Substitutions in an antibody Fv directed at the chaperone NapD

The surface that the binder covers on NapD, a chaperone from unclassified Gammaproteobacteria, is formed mainly by β-strands. Small hydrophobic side chains and tyrosines lie in this patch, with acidic residues around it. Structures and outcomes here are computed rather than measured, so every statement about binding is a prediction drawn from a modeled interface.

Target sequence: MSEYNVCGVLVMARPECLPRVEQDLEALPGVEVHARGEGGKLVVTVEGPFGRECADTITQLALVDGVVSTSLVYHEIDTESEAYEPQQELAQ

Starting Fv: VH: EVQLQQSGPELVKPGASVKISCKASGYRFGIGSINWVKQSHGKNLEWIGLIKPSNGDTRYNQKFKGKATLTVDKSSRTAYMELLSLTSEDSAVYYCARMISSFEIMDVWGAGTTVTVSS VL: DIQMTQTTSSLSASLGDRVTISCRASQDIKKSLHWYQQKPDGTVNLLIFYTDFVLSGVPSRFSGSGSGTDYSLTISNLEQEDIATYFCQQSYSYPWTFGGGTKLEIK

Predicted complex (target, then binder):
């Protein structure tokens, strides 16, 4: 079963740091900054094929210099017909 | 570069049906939903409904139940809307739009499909 | 259904002006209010969501504000490319509903 994860994250950053914070966040794999709001708010997505790696990346967002906090707002998983893996089907 | 490519204009007779398409590219089609919006007379926007490509789940504006049917073909990354029992009031431009499920907003729109119902 | 009202259907302004477009909801929508731009060719772009989050790539001259039932879109330093119709939309309660639009023209 092939999975894909998209996590929506609200990032609060110090407003004076925003250009650098946006650049540093965008440098992380699977991370995209979608919008900014008042008071240093950034709307970010973290996406990729593995939920564990997305979770690790979300943890890394909080370590970016200038970030005050992160909040996971949402997590969507899509599964497609996988490349065939006989063991899982045989376990039925 | 998320894109939604809609099928071309339709000229149809009253009482007929029409099915228009919306092909997605540049993102994982099973994430989020495809929404449909009607624009009458170049002005009024009305939300018709949405479909989740991951499982085919739909939600309709009550006004359009019985008029519109939403489907997807996940293998071709295409959403469809069928309009039934057409009247002149169905003449409009119909947009599809991707909804980012994390924020329930329509962030990428197709170019629209013009449907003209004439006798 | 939640009714969204844009009382100004058309607005003329000069290049460089600041314009404000208003949108009112028939009930409190808890800032679940989004703004779209429809260009004359029919192209629709999301500008702002949840009242005041400005989408990446949208010029900084666009901003949004409001709460409760009253919301506004502000365009500072108006440019020729801002000729469009602007729609508000609520996502607080289904069915999602749009305002009637405000057509912006440059004199």
């Amino acid at each position: 079963m092939s999975e894909y994860n998209v996590c929506g994250v609200l990032v609060m950053a110090r407003p004076e740091c925003l250009p650098r914070v946006e650049q540093d966040l965008e440098a992380l794999p699977g991370v995209e900054v979608h919008a900014r709001g008042e008071g240093g708010k950034l709307v970010v997505t973290v996406e990729g094929p593995f939920g564990r790696e997305c979770a690790d990346t979300i943890t890394q967002l909080a370590l970016v210099d200038g970030v005050v906090s992160t909040s996971l707002v949402y997590h969507e998983i899509d599964t497609e017909s996988e490349a065939y893996e006989p063991q899982q089907e045989l376990a039925q | 570069e998320v894109q939604l490519q809609q099928s071309g204009p339709e000229l149809v007779k009253p009482g007929a049906s029409v099915k228009i398409s919306c092909k997605a590219s540049g993102y994982r089609f099973g994430i989020g939903s495809i929404n449909w919006v009607k624009q009458s007379h170049g002005k009024n926007l009305e939300w018709i409904g949405l479909i989740k490509p991951s499982n085919g789940d739909t939600r309709y504006n009550q006004k359009f139940k019985g008029k519109a049917t939403l489907t997807v073909d996940k293998s071709s990354r295409t959403a469809y809307m069928e309009l039934l029992s057409l009247t002149s009031e169905d003449s409009a431009v119909y947009y599809c739009a991707r909804m980012i499920s994390s924020f329930e907003i329509m962030d990428v729109w197709g170019a629209g499909t013009t449907v003209t119902v004439s006798s | 259904d939640i009714q969204m009202t844009q009382t100004t259907s058309s607005l003329s302004a000069s290049l460089g002006d600041r314009v404000t477009i208003s949108c009112r909801a028939s009930q409190d929508i808890k800032k679940s209010l989004h703004w779209y731009q429809q260009k004359p060719d029919g192209t629709v772009n999301l500008l702002i969501f949840y009242t005041d989050f400005v989408l990446s790539g949208v010029p900084s001259r666009f901003s949004g504000s409001g709460s409760g039932t009253d919301y506004s879109l502000t365009i500072s330093n108006l440019e020729q490319e801002d000729i469009a119709t602007y729609f508000c939309q609520q996502s607080y309660s289904y069915p999602w509903t749009f305002g009637g639009g405000t057509k912006l023209e440059i004199k």

Binder residues carry the prefix H: (heavy chain) or L: (light chain), and target residues carry none. Numbering is sequential along each chain rather than by an antibody scheme.

In the starting model, CDR-H1 lies against Tyr4, Val6, Glu76, Asp78 and Glu80, and the framework residue H:Lys74 forms a salt bridge with Asp78. CDR-H3 meets Val43, Tyr74 and Glu76, while CDR-L2 runs beside the strand from Val33 to Gly37. Each round is built on and compared with the current lead, initially the starting Fv.

Round 1. With H:p.Gly32Ser and H:p.Ser54Gly, predicted binding is greatly reduced. In the current lead, the backbone of H:Gly32 in CDR-H1 hydrogen-bonds to Glu76, and H:Ser54 in CDR-H2 only grazes Asp78. The variant cannot be placed reliably on the target, so there are no new contacts to explain the loss or apportion it. The starting Fv is retained.

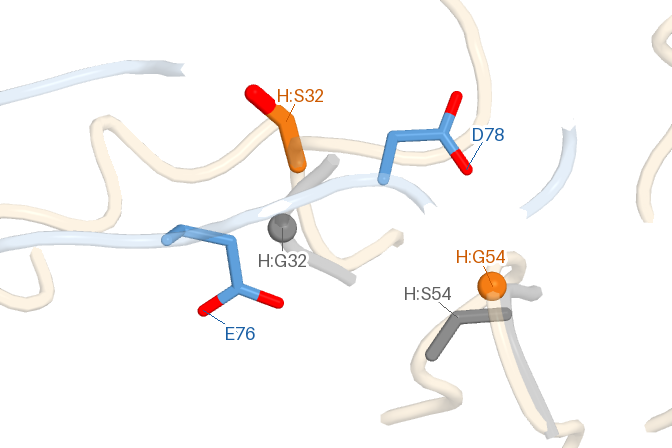
H:p.Gly32Ser and H:p.Ser54Gly are shown with target Glu76 and Asp78, with old side chains in gray, new ones in orange and target residues in blue. In every panel, a dashed line is a polar contact in that particular model; only those that persist from model to model count as bonds in the text.

Round 2. H:p.Gly32Arg is made alone, and predicted binding is reduced. The arginine forms a salt bridge with Glu47, but the backbone hydrogen bond to Glu76 disappears and the binder shifts. Although some packing is gained elsewhere, H:Ile31 and H:Ser101 also lose Glu76, and H:Arg28 loses Glu80. The new charge pair apparently does not make up for disturbing the fit around Glu76, and glycine stays.

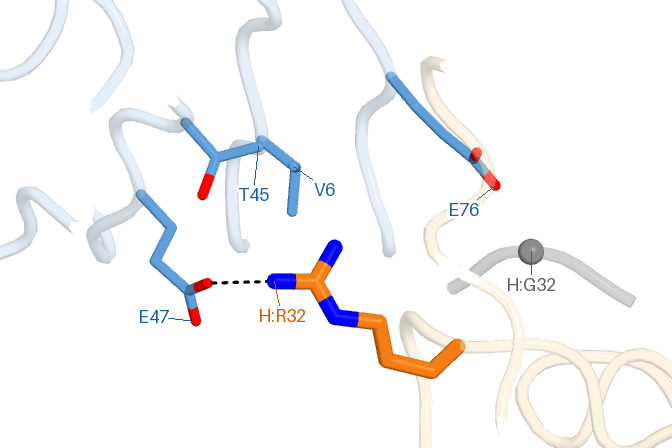
H:p.Gly32Arg is shown with target Val6, Thr45, Glu47 and Glu76.

Round 3. After H:p.Ser102Gly and L:p.Phe49Ala, predicted binding is improved. H:Ser102 in CDR-H3 packs against Tyr74, which the glycine only brushes. The framework residue L:Phe49 rests on Ala35 and Val43, whereas the alanine makes no persistent contact. Meanwhile, H:Ile100 gains packing on His34, H:Phe103 reaches Gly8, and H:Ser101 adds a backbone hydrogen bond to Tyr74. Removing bulk may let CDR-H3 settle closer to the strands, though neither substitution can be credited separately. Both enter the current lead.

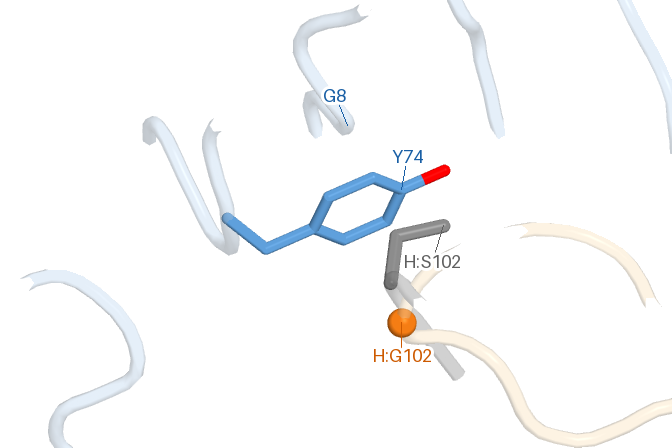
H:p.Ser102Gly is shown with target Gly8 and Tyr74.

Round 4. H:p.Arg98Phe is combined with H:p.Gly102Leu, both in CDR-H3, and predicted binding is sharply reduced. Neither residue at H:98 contacts the target consistently. The leucine packs on Gly8 and Val43, a spot that H:Phe103 occupies in the current lead. H:Ile100 loses His34, and H:Arg28 leaves Tyr4 and Asp78 for Glu32 and Glu47. This rearrangement could reflect crowding by the leucine or an altered loop base, and the pair is discarded.

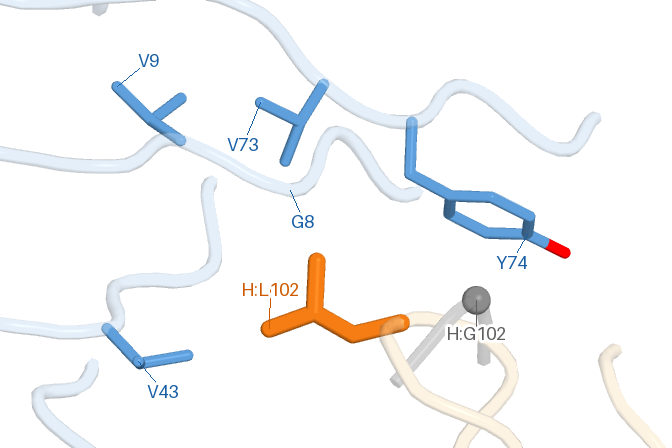
H:p.Gly102Leu is shown with target Gly8, Val9, Val43, Val73 and Tyr74.

Round 5. The pair H:p.Arg28Lys and H:p.Ser101Asp leaves predicted binding reduced. In CDR-H1, the lysine still packs on Tyr4 but trades the salt bridge with Asp78 for a hydrogen bond to the Glu82 backbone. H:Ser101 hydrogen-bonds to Tyr74 and Glu76, whereas the aspartate loses these bonds and puts a negative charge beside Glu76. Repulsion and the lost salt bridge are both plausible causes. Neither substitution is kept.

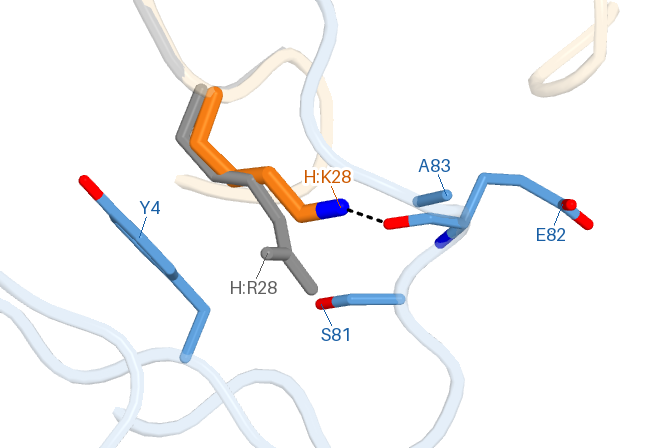
H:p.Arg28Lys is shown with target Tyr4, Ser81, Glu82 and Ala83, with the old binder laid onto the new pose.

Round 6. With H:p.Ser54Leu and L:p.Phe53Val, predicted binding is greatly reduced. H:Ser54 has only a marginal contact with Asp78, but L:Phe53 in CDR-L2 spreads over Ala35, Arg36, Gly37, Lys41 and Val43. Valine is probably too short to cover that patch, although the variant yields no dependable model and the leucine may also contribute. The current lead stands.

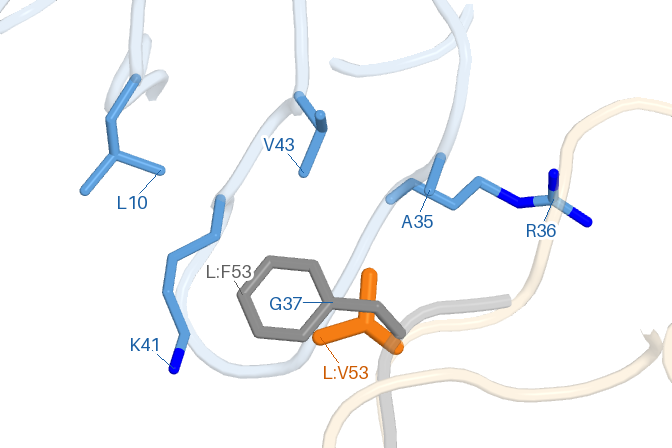
L:p.Phe53Val is shown with target Leu10, Ala35, Arg36, Gly37, Lys41 and Val43.

Round 7. L:p.Ser56Arg leaves predicted binding essentially unchanged. This CDR-L2 serine hydrogen-bonds to the backbone of Val33 and His34. Arginine preserves the bond to Val33 and the main-chain pairing with His34, packs on Glu32, and adds salt bridges with Glu26 and Glu32. Such charge pairs may yield little because they replace favorable interactions with water. The substitution is not adopted in this round.

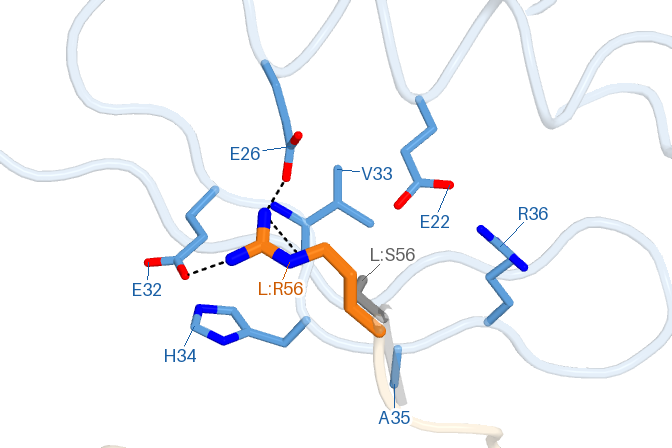
L:p.Ser56Arg is shown with target Glu22, Glu26, Glu32, Val33, His34, Ala35 and Arg36.

Round 8. When H:p.Phe103Trp accompanies H:p.Asp107His, predicted binding is about unchanged. The tryptophan covers the same residues as the phenylalanine, namely Gly8, Val43, Val73 and Tyr74. Further along CDR-H3, H:Asp107 only skims His34, and the histidine makes no lasting contact. The larger ring seems to be accommodated here without finding anything new, and the pair is set aside.

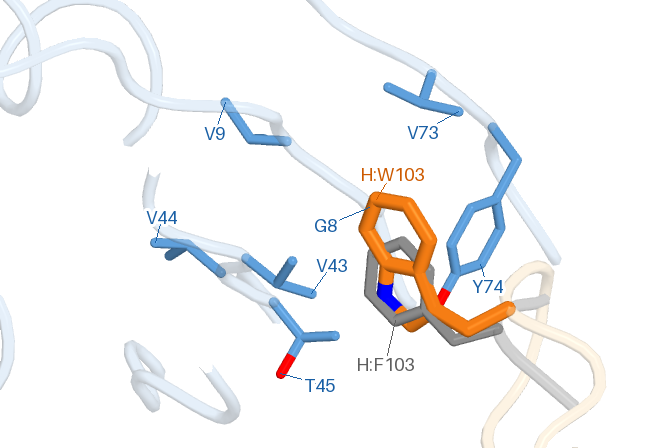
H:p.Phe103Trp is shown with target Gly8, Val9, Val43, Val44, Thr45, Val73 and Tyr74.

Round 9. With L:p.Leu55Ile in CDR-L2, predicted binding is effectively unchanged. Leucine packs on Ala35, while its isomer lies only loosely against His34 and Ala35. That packing therefore appears to contribute little, and leucine remains.

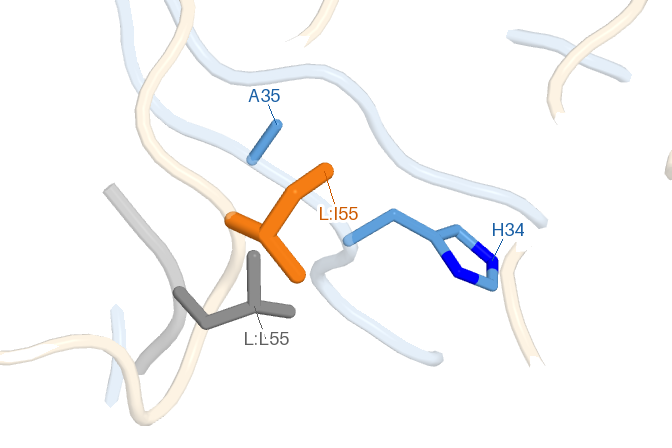
L:p.Leu55Ile is shown with target His34 and Ala35.

Round 10. H:p.Gly32Ile and H:p.Ser101Asp are introduced together, and predicted binding is strongly reduced. Both original residues hydrogen-bond to Glu76, and H:Ser101 also bonds to Tyr74. Neither replacement keeps a stable contact, and Glu76 instead pairs with H:Lys52. As in round 2, a new salt bridge seems a poor exchange for the original bonds to Glu76. Both substitutions are dropped, with their separate effects unresolved.

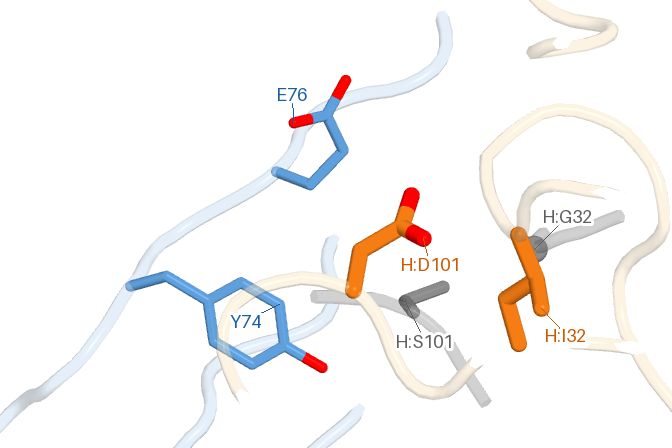
H:p.Gly32Ile and H:p.Ser101Asp are shown with target Tyr74 and Glu76.

Round 11. With H:p.Arg28His and L:p.Ser56Arg, predicted binding is improved. The histidine keeps the packing on Tyr4 and replaces the salt bridge to Asp78 with packing and a hydrogen bond. L:Arg56 again pairs with Glu26 and Glu32 while holding the backbone of Val33 and His34. Since it makes no clear difference alone in round 7, the gain probably comes from the histidine or from the combination. A compact polar ring may fit between Tyr4 and Asp78 better than a long, flexible side chain. Both substitutions join the current lead.

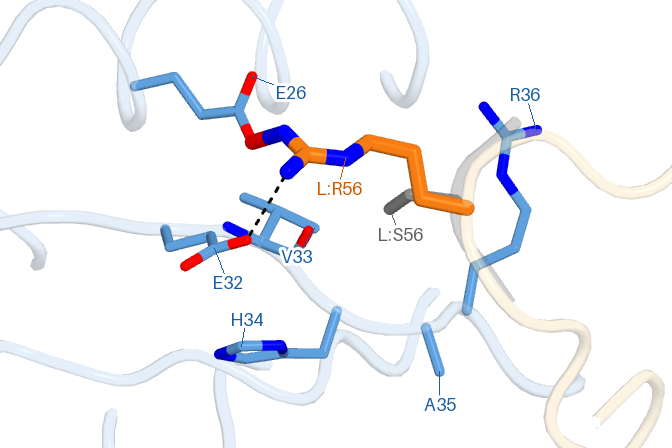
L:p.Ser56Arg is shown with target Glu26, Glu32, Val33, His34, Ala35 and Arg36.

Round 12. Following H:p.His28Trp and H:p.Ile31Tyr, predicted binding is greatly reduced. In the current lead, H:His28 engages Tyr4 and Asp78, and H:Ile31 packs on Val6, Glu76 and Asp78. The larger aromatics may overfill this part of CDR-H1, but no trustworthy placement emerges to confirm that. Neither is carried forward.

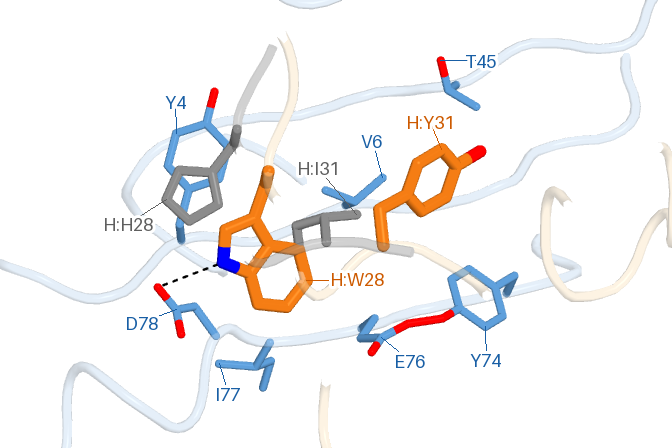
H:p.His28Trp and H:p.Ile31Tyr are shown with target Tyr4, Val6, Thr45, Tyr74, Glu76, Ile77 and Asp78.

Round 13. H:p.Gly30Glu in CDR-H1 leaves predicted binding sharply reduced. The glycine makes only glancing contact with Glu76 and Asp78, whereas the glutamate presses a like charge against Asp78. That aspartate also loses its packing with H:His28 and its salt bridge with H:Lys74. Repulsion, perhaps with crowding, appears to disrupt the neighboring contacts, so glycine is retained.

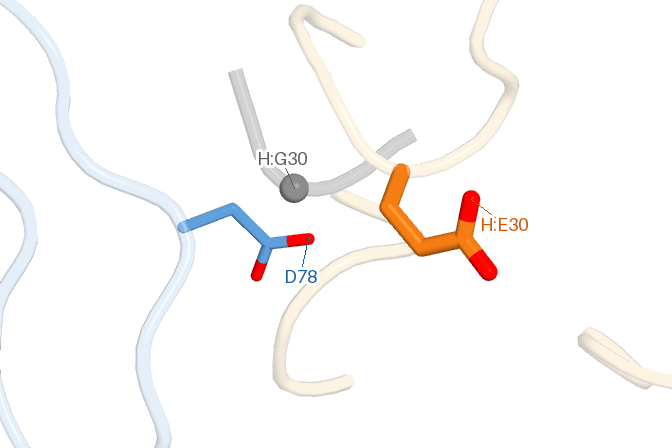
H:p.Gly30Glu is shown with target Asp78.

Round 14. With H:p.His28Pro, predicted binding is greatly reduced. Proline still packs on Tyr4 but loses both the packing and the hydrogen bond with Asp78. It has no hydrogen-bond donor and also constrains the backbone, and either property could matter. Contact with Tyr4 alone seems insufficient, and histidine stays.

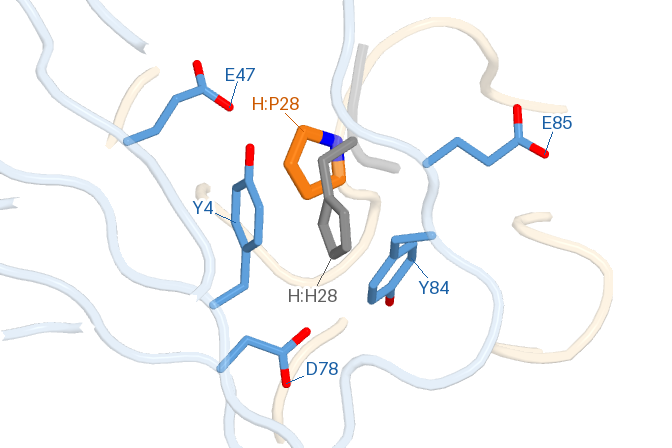
H:p.His28Pro is shown with target Tyr4, Glu47, Asp78, Tyr84 and Glu85.

Round 15. H:p.Ile31His is paired with H:p.Phe103Trp, and predicted binding is strongly reduced. The histidine keeps the isoleucine's partners, adds packing on Tyr4 and Asn5, and hydrogen-bonds to the backbone of Tyr4 and Asp78. The tryptophan extends beyond Gly8, Val43 and Val73 to Val9, Leu10 and Tyr74, and bonds to the Val44 backbone. These richer contacts do not explain the loss. The tolerance of tryptophan in round 8 casts suspicion on the histidine, but that is a different background. The pair is rejected.

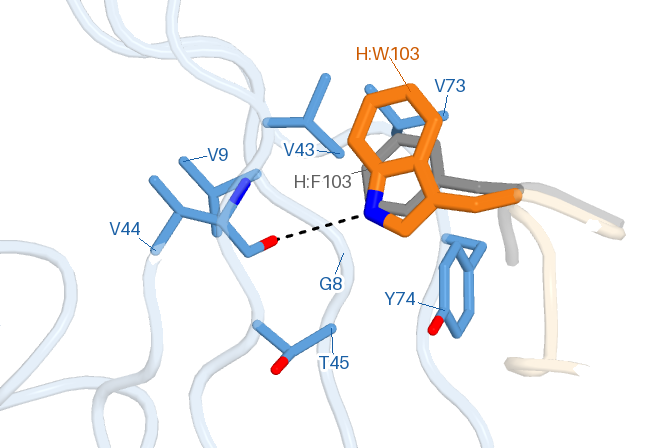
H:p.Phe103Trp is shown with target Gly8, Val9, Val43, Val44, Thr45, Val73 and Tyr74.

Round 16. With L:p.Phe53Val and L:p.Arg56Val, predicted binding is greatly reduced. L:Val53 lies on Ala35, Arg36 and Gly37 but falls short of Lys41 and Val43, which the phenylalanine reaches. L:Val56 packs on Val33 and His34 and keeps the main-chain pairing with His34, but loses the salt bridges and the hydrogen bond to Val33. H:Phe103 also loses Val73. As in round 6, the missing ring is a likely contributor, though it is not tested alone. The current lead is kept.

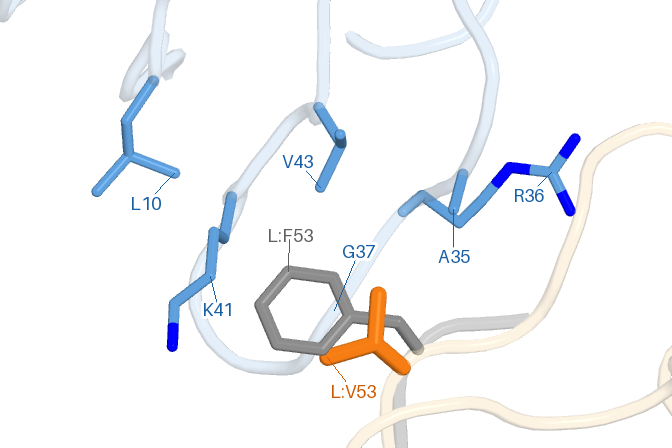
L:p.Phe53Val is shown with target Leu10, Ala35, Arg36, Gly37, Lys41 and Val43.

Round 17. With H:p.Ile100Trp in CDR-H3, predicted binding is improved. Isoleucine packs only on His34, whereas tryptophan spans His34, Val6 and Thr45. The broad indole ring probably buries strand surface that the smaller side chain leaves uncovered. This variant becomes the current lead.

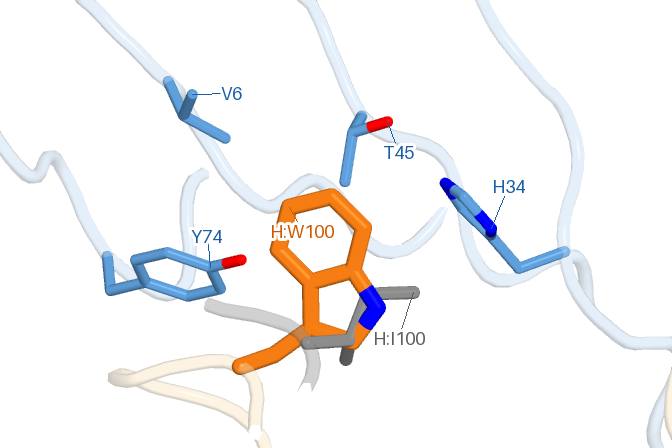
H:p.Ile100Trp is shown with target Val6, His34, Thr45 and Tyr74.

The round 17 variant is the best design overall. It carries H:p.Arg28His, H:p.Ile100Trp, H:p.Ser102Gly, L:p.Phe49Ala and L:p.Ser56Arg. Its predicted binding is greatly improved over the starting Fv, and its interface is modeled with confidence.

Final Fv: VH: EVQLQQSGPELVKPGASVKISCKASGYHFGIGSINWVKQSHGKNLEWIGLIKPSNGDTRYNQKFKGKATLTVDKSSRTAYMELLSLTSEDSAVYYCARMWSGFEIMDVWGAGTTVTVSS VL: DIQMTQTTSSLSASLGDRVTISCRASQDIKKSLHWYQQKPDGTVNLLIAYTDFVLRGVPSRFSGSGSGTDYSLTISNLEQEDIATYFCQQSYSYPWTFGGGTKLEIK

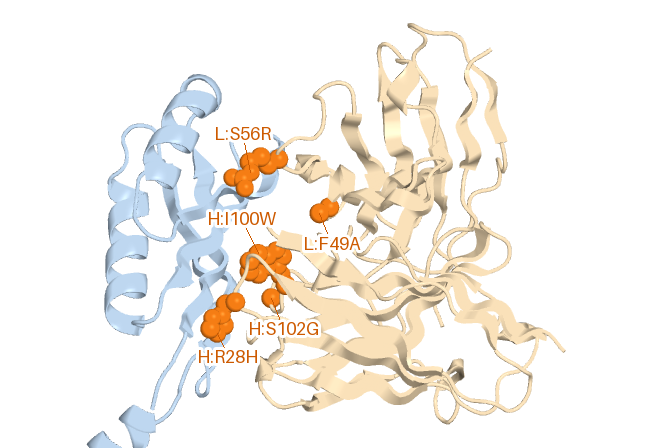
The whole final complex is shown with the target in pale blue, the binder in pale orange and the side chains that differ from the start as orange spheres.

For this target, the predictions favor aromatic side chains across the strands: tryptophan at H:100 over Val6, His34 and Thr45, phenylalanine at H:103 over Gly8, Val43 and Val73, and phenylalanine at L:53 reaching Leu10, Lys41 and Val43. Small residues at H:102 and L:49 are favored as a pair. CDR-L2 bonds main chain to main chain through L:Val54 with Arg36 and L:Arg56 with His34, although the arginine's salt bridges bring no clear predicted gain alone.

Around Glu76 and Asp78, the predictions favor a close fit with hydrogen-bond donors. Histidine at H:28 and lysine at H:74 engage Asp78, isoleucine at H:31 packs on Val6 and Glu76, and glycine at H:32 offers its backbone to Glu76. They disfavor glutamate at H:30, proline at H:28 and every tested replacement of H:Gly32. On the weaker evidence of paired substitutions, they also disfavor aspartate at H:101, rings at H:31 and valine at L:53. Added contacts are a poor guide when they displace those already holding Glu76 and Asp78.